Edits to a minibinder against an AraC-type domain

The target is an AraC-type arabinose-binding/dimerisation domain-containing protein from an unclassified Halothiobacillus.

Target sequence: MRGVHPVIRVSIMAESARQKSKKQRLRHPYVRHRALSAAEILGDHASKRMLLPETAWGLSVHELELPCGAQTCALGEHDQEIIWQITAGSGLMMLGAEQFAVVPGDVIYIQPDTAHSIRSMASTPLRINCIRHARCFSSP

Starting binder sequence: MSRRDADESPAEAFLFLAEVFKALKRGEKPSEEDQERVLRIFRREYPGIAPEAEEAFREAAGAGSPEERRRAAREALRTVNRWSS

All structures here, and all effects of edits on binding, are computed rather than measured.

If the starting binder takes on Glu45Lys + Tyr46Arg, its engagement with the target will likely be severely impaired. The binder's Tyr46, in a loop, lies against target Gln71, Thr72 and Cys73, whereas arginine finds no lasting partner. Next door in helix 2, Lys45 loses the backbone hydrogen bond that Glu45 makes to target Gln71. A flexible, charged chain is probably a poor substitute for a ring on this strand, though either edit could be responsible.

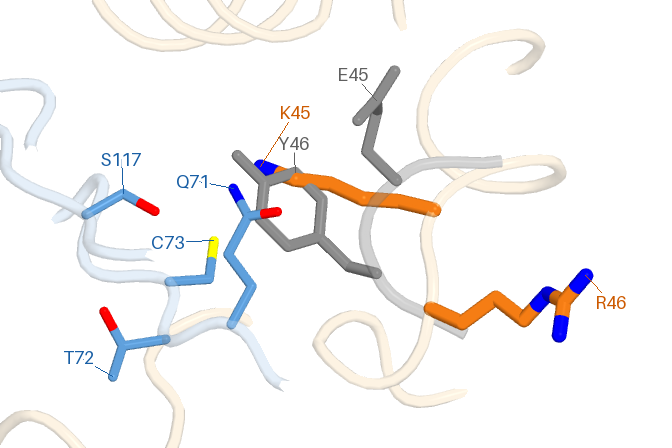
Tyr46Arg + Glu45Lys beside target Gln71, Thr72 and Cys73, with old side chains gray, new ones orange and target residues blue. Dashes in these pictures mark polar contacts in a single prediction; only those that persist from model to model count as bonds in the text.

According to the structural model, Ala11Gln + Phe21Tyr leaves binding about the same. Both edits are in helix 1. Gln11 keeps alanine's contact with target Met94, reaches target Gln99 and hydrogen-bonds to the backbone of target Ala97, while Tyr21 rests on target Leu75 as phenylalanine does. The added contacts bring no evident gain, so the starting binder remains the reference, the best design so far, on which each new design is built and against which it is judged.

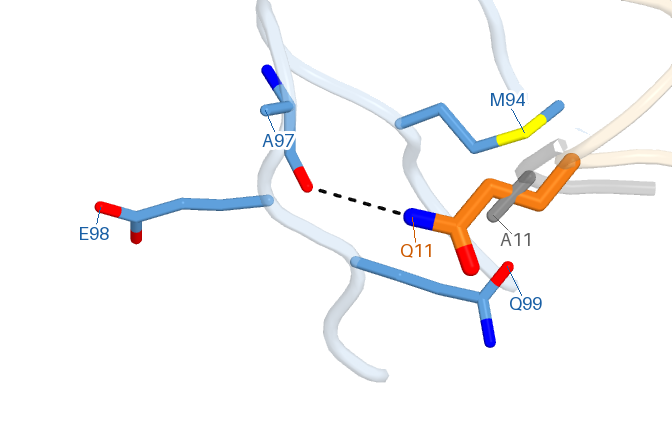
Ala11Gln with target Met94, Ala97 and Gln99.

In a word, the prediction for Phe42Leu + Ala76Leu + Asn81Ala + Ser85Gln is worse, and by a wide margin. Asn81, in helix 4, sits against target Ala74 and hydrogen-bonds to the backbone of target Leu75 and Gly76. Alanine has no amide to make those bonds, a plausible cause of the loss. Binder positions 42 and 76 make no stable target contact before or after, and Gln85 gains a backbone hydrogen bond to target Lys48.

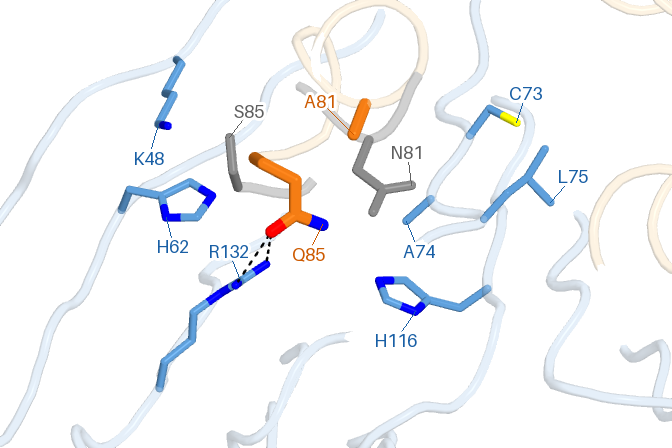
Ser85Gln + Asn81Ala with target Lys48, Cys73, Ala74 and Leu75.

With Pro10Ile + Lys25Arg, the binder's engagement with the target will likely be enhanced. In helix 1, Ile10 settles against target Met94, which proline only grazes. Arg25 keeps lysine's salt bridges to target Glu77 and Asp113 and also lies against that glutamate, so its broad guanidinium group may suit the acidic pair better. Neither edit is tested alone, and both are carried forward in the new reference.

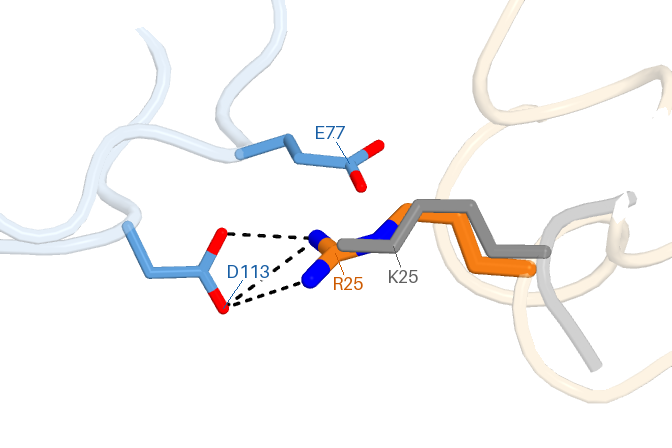
Lys25Arg with target Glu77 and Asp113.

The model indicates that Phe14Leu + Ser85Gln decreases binding. Phe14, in helix 1, spans target Leu75, Met94, Ala115, His116 and Ser117. Leucine keeps most of this patch but loses Leu75, suggesting that it is too small to cover the site. At the binder's C-terminus, Gln85 adds hydrogen bonds to target His62 and Arg132, yet the design still falls behind.

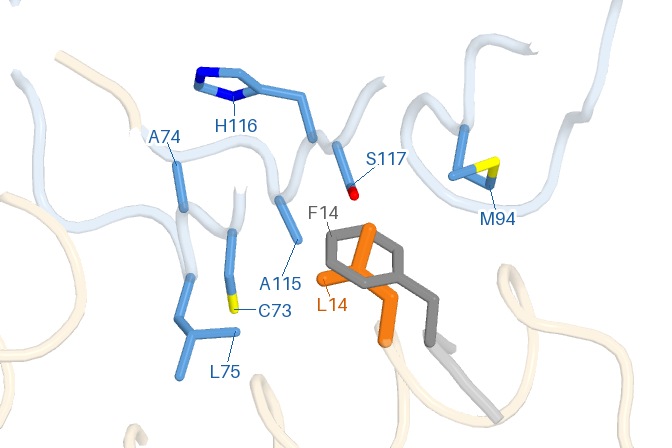
Phe14Leu among target Leu75, Met94, Ala115, His116 and Ser117.

Summed up briefly, the forecast for Phe42Ile + Glu45Ile + Tyr46Arg + Leu77Phe is far worse. The model cannot place this binder reliably, so its contacts are unknown. In the reference, binder Glu45 forms a salt bridge with target Arg119, binder Tyr46 hydrogen-bonds to target Ser117, and binder Leu77 leans on target Leu75 and Glu77. Disturbing all of these together may leave too little to hold the binder in position.

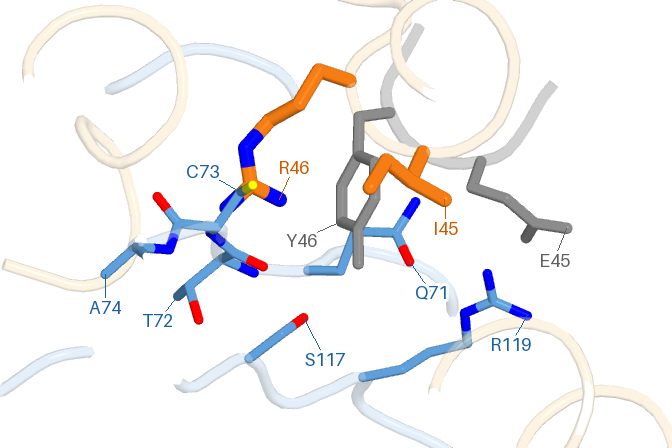
Tyr46Arg + Glu45Ile, with the variant laid onto the reference's pose, near target Gln71, Cys73, Ser117 and Arg119.

If the binder takes on Phe14Trp + Ser85Leu, its hold on the target will likely weaken. Trp14 covers the same patch as phenylalanine and extends to target Cys73 and Ala74, while Leu85 lies against target Leu42, Ala46 and Thr72. Elsewhere, binder Tyr46 loses its hydrogen bond to target Ser117, and binder Trp83 leaves target Leu42. The larger side chains may win their contacts at the expense of the surrounding fit.

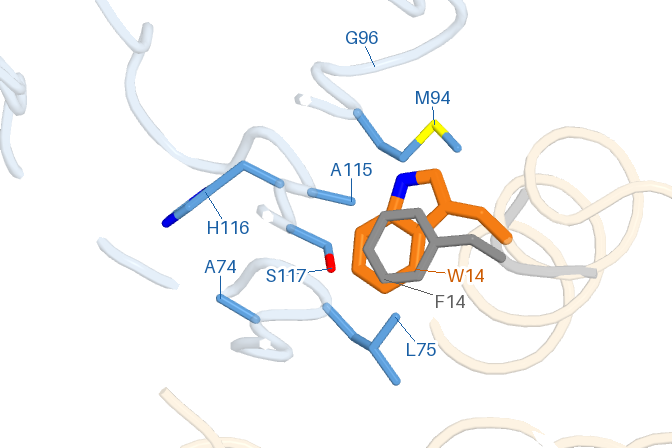
Phe14Trp, with the old binder laid onto the new pose, among target Ala74, Leu75, Met94 and His116.

According to the model, Phe14Asn + Phe21Tyr + Glu45Thr + Asn81Lys sharply decreases binding. No trustworthy arrangement of the complex emerges. The edits remove the ring that spans target Leu75 and Met94, the charge that pairs with target Arg119, and the amide that bonds to the target backbone at Leu75 and Gly76. Phe21Tyr, already seen in a neutral design, is the least likely culprit.

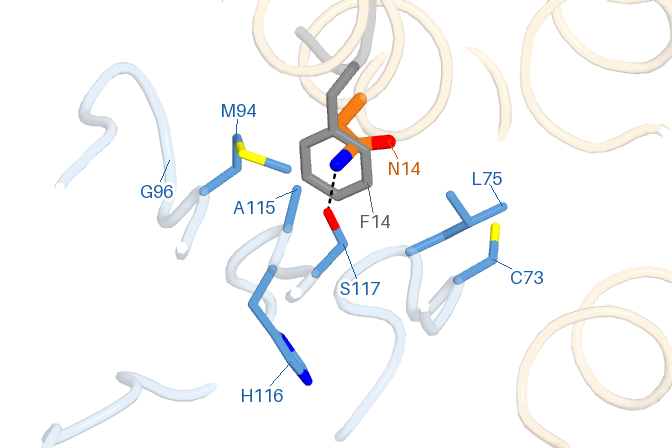
Phe14Asn with target Leu75, Met94, Ala115 and Ser117.

The one-word prediction for Ile10Pro + Ala18Val + Trp83Phe + Ser85Asn is better. Val18, in helix 1, fits against target Ala115, which alanine hardly reaches. Asn85 replaces a loosely engaged serine, touching target Ile82 and making a hydrogen bond to target His116 and a backbone one to target Lys48. Phe83 keeps only target Leu42 among tryptophan's partners, and the restored Pro10 gives up target Met94, which binder Ala11 and Leu15 now contact. Closer packing and a tethered C-terminus may explain the gain, although no edit is isolated. This design becomes the reference.

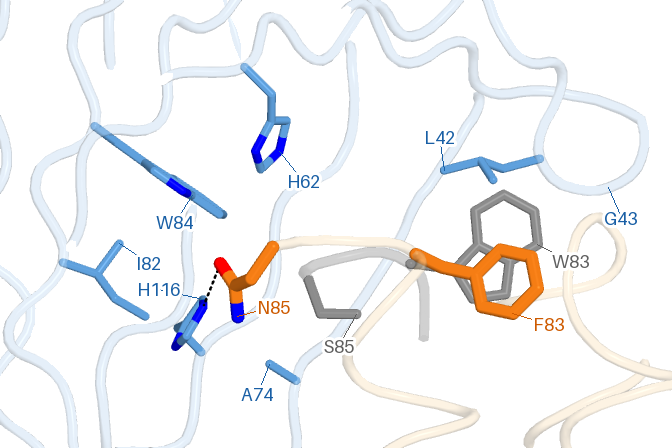
Trp83Phe + Ser85Asn with target Leu42, Ile82 and His116.

Should the binder adopt Leu15Ile + Tyr46Lys + Gly48Asp + Leu77Glu, its engagement will likely be greatly impaired. The new Asp48 sits close to target Asp44, and the binder's new Glu77 close to the target's own Glu77, so repulsion between like charges probably contributes. Lys46 forms a salt bridge with target Asp44 but gives up tyrosine's packing along target Gln71 to Cys73. Ile15 keeps target Met94 and loses target Ala97.

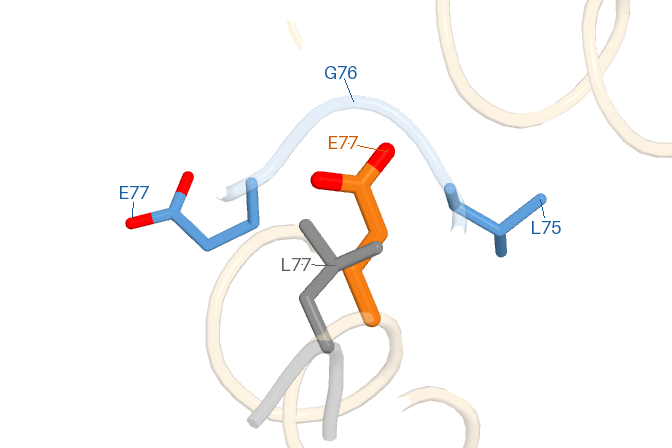
Binder edit Leu77Glu beside target Leu75, Gly76 and Glu77.

In the structural model, Pro47Gly + Ile49Leu greatly decreases binding. These loop residues hardly meet the target before or after, so their contacts do not explain the result. Exchanging rigid proline for flexible glycine may loosen the loop that carries binder Tyr46. Further along the binder, Asn85 loses its hydrogen bond to target His116.

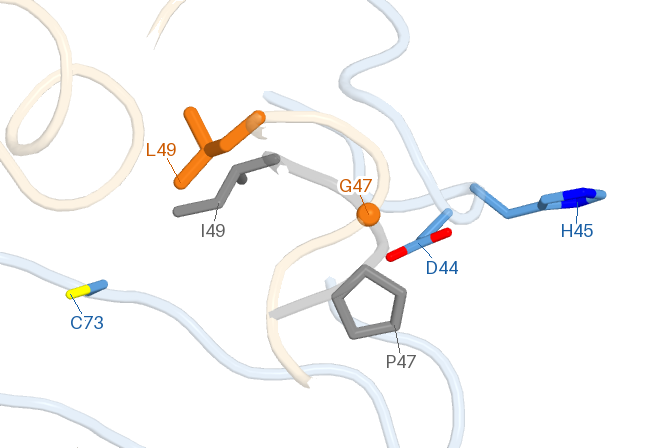
Pro47Gly + Ile49Leu near target Asp44, His45 and Cys73.

In short, Leu17Trp + Phe21Leu + Glu45Arg + Phe83His is predicted to be far worse. Binder positions 14, 17 and 21 all lose target Leu75, with the bulky Trp17 lying on target Cys73 and Ala74 instead. Arg45 reverses the charge that pairs with target Arg119, and His83 only brushes target Leu42. Both the disrupted hydrophobic cluster and the broken salt bridge could contribute.

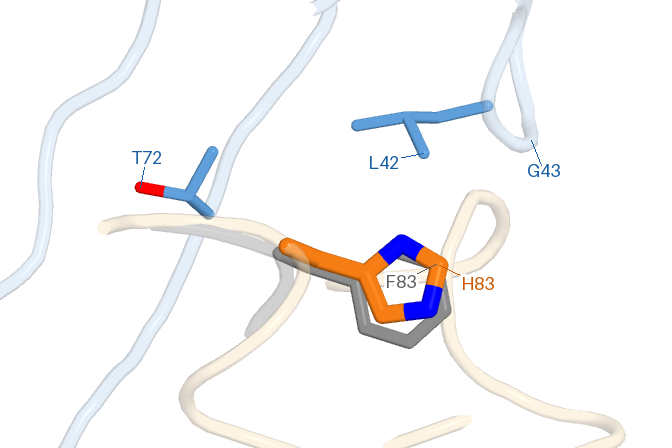
Phe83His with target Leu42, Gly43 and Thr72.

If the binder takes on Pro10Ala + Glu52Pro + Glu59Arg + Ser84Val, its engagement will likely be preserved. Ser84, in helix 4, hydrogen-bonds to target Thr72 and the backbone of target Cys73. Valine instead nestles among target Leu64, Thr72, Cys73, Ala74 and Trp84, with a backbone hydrogen bond to target His62, in what looks like an even trade. Binder position 10 stays marginal, and positions 52 and 59 in helix 3 have no stable target partner. The reference is unchanged.

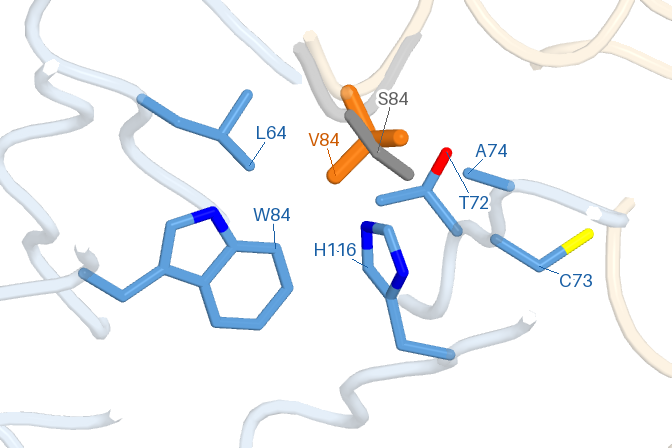
Ser84Val among target Leu64, Thr72, Cys73 and Trp84.

The model has Phe14Leu + Phe83His strongly decreasing binding. Leu14 retains target Ala115, His116 and Ser117 but loses target Cys73, Leu75 and Met94. His83 exchanges packing against target Leu42 for a hydrogen bond to the backbone of target Gly43. Both edits surrender hydrophobic contact, and leucine again seems unable to span the patch that phenylalanine covers.

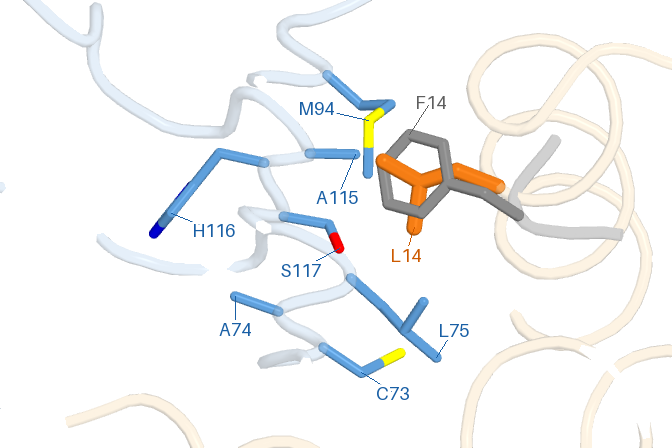
Phe14Leu with target Cys73, Leu75, Met94 and Ala115.

Put in a word, the expected result of Ala11Val + Tyr46Phe + Phe83Tyr + Asn85Ala is worse. The rings at binder positions 46 and 83 keep their packing partners, and Val11 adds target Ala97 and Gln99. Ala85 makes a backbone hydrogen bond to target Arg132 but loses asparagine's links to target Lys48, Ile82 and His116. That is the most visible cost, though binder Glu45 also loses its backbone bond to target Gln71.

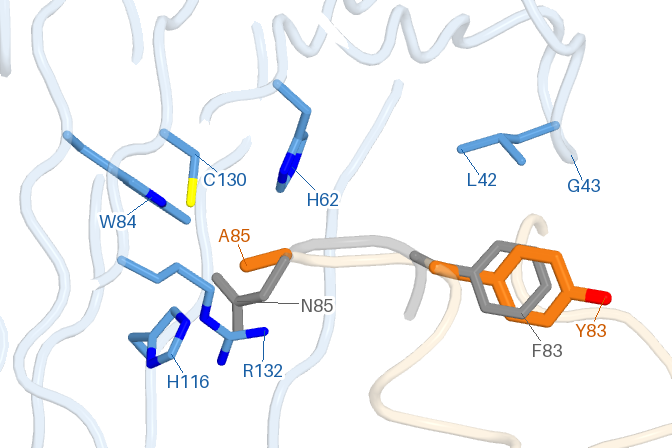
Asn85Ala + Phe83Tyr with target Leu42, His116 and Arg132.

With Val18Ala + Tyr46Trp + Leu77Asp + Val80Ile, engagement with the target will likely be impaired. Ala18 scarcely reaches target Ala115, and in helix 4 both Asp77 and Ile80 lose target Leu75. Trp46 still lies along target Gln71 and Cys73 and extends to target Met94. Thinner hydrophobic cover over target Leu75 and Ala115 is a reasonable explanation.

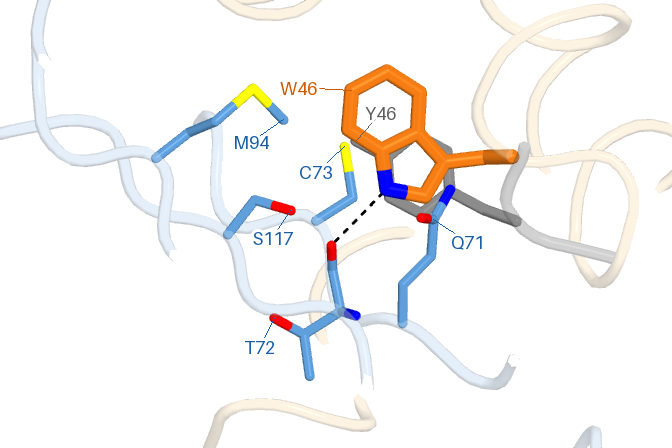
Tyr46Trp with target Gln71, Thr72, Cys73 and Met94.

According to the structural model, Pro10Ala + Leu39Val + Glu59Arg + Ser84Val leaves binding essentially unaffected. Val84 again swaps serine's hydrogen bonds for packing that includes target Leu64 and Trp84, supporting the idea that this site accepts either small side chain. The other edited positions make little or no target contact, and none of the edits is kept.

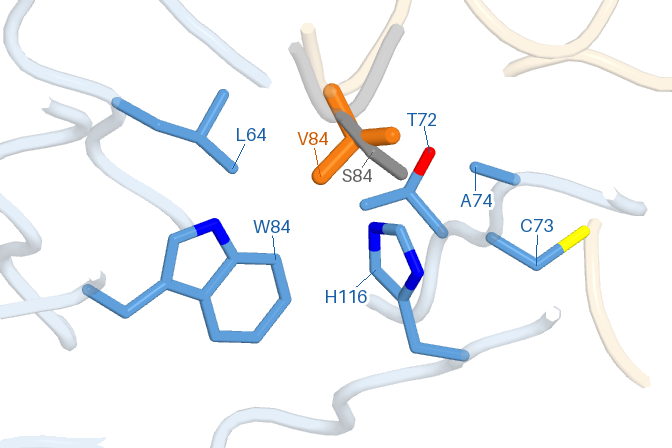
Ser84Val with target Leu64, Thr72, Ala74 and Trp84.

The short verdict on Val18Tyr + Phe21Leu + Gly48His + Asn81Ile is far worse predicted binding. The model finds no dependable placement for the binder, so any reason rests on the reference's contacts. Ile81 cannot make asparagine's side-chain hydrogen bonds to the backbone of target Leu75 and Gly76, and Tyr18 may be too large for the space beside target Ala115.

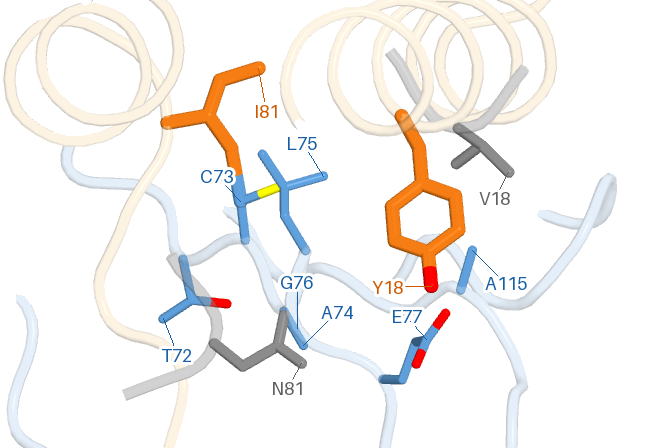
Val18Tyr + Asn81Ile with target Ala74, Leu75, Gly76 and Ala115.

The best design overall differs from the start by Ala18Val + Lys25Arg + Trp83Phe + Ser85Asn. It is predicted to bind far better than the starting binder, and its interface is modelled with confidence.

Final binder sequence: MSRRDADESPAEAFLFLVEVFKALRRGEKPSEEDQERVLRIFRREYPGIAPEAEEAFREAAGAGSPEERRRAAREALRTVNRFSN

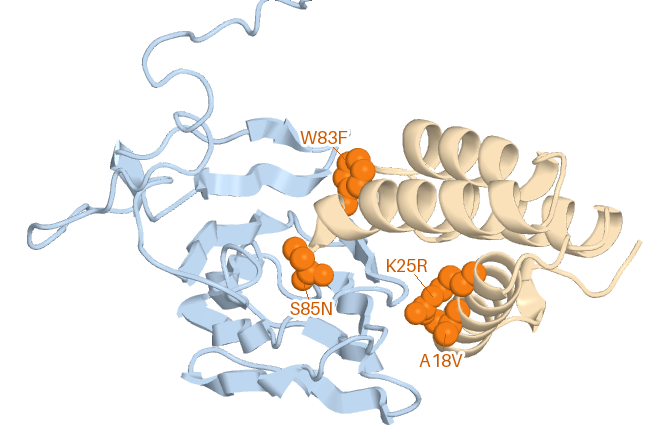
The whole final complex, with the target pale blue, the binder pale orange and the side chains that differ from the start as orange spheres.

The predictions favor a binder that covers target Leu75 and Met94 with well-fitted hydrophobic side chains. Binder Phe14 bridges the two, and every design with leucine, tryptophan or asparagine there fares worse. Binder Leu17, Phe21, Leu77 and Val80 complete the cluster around target Leu75, while binder Ala11 and Leu15 meet target Met94. The favored binder also has a modest nonpolar residue, valine, at 18 against target Ala115, tyrosine at 46 along target Gln71 to Cys73, and phenylalanine at 83 on target Leu42.

Around this core, the predictions favor matched polar groups on the binder: arginine at 25 for target Glu77 and Asp113, glutamate at 45 for target Arg119, asparagine at 81 for the target backbone at Leu75 and Gly76, and asparagine at 85 for target His116. Binder position 84 accepts serine or valine.

The predictions disfavor positive charge at binder positions 45 and 46, acids at 48 and 77 beside the target's own acids, histidine at 83, and loss of the amide at 81. They also argue for leaving binder Pro47 and Ile49 alone, little as these touch the target. Because every design combines edits, these preferences for single positions are inferences.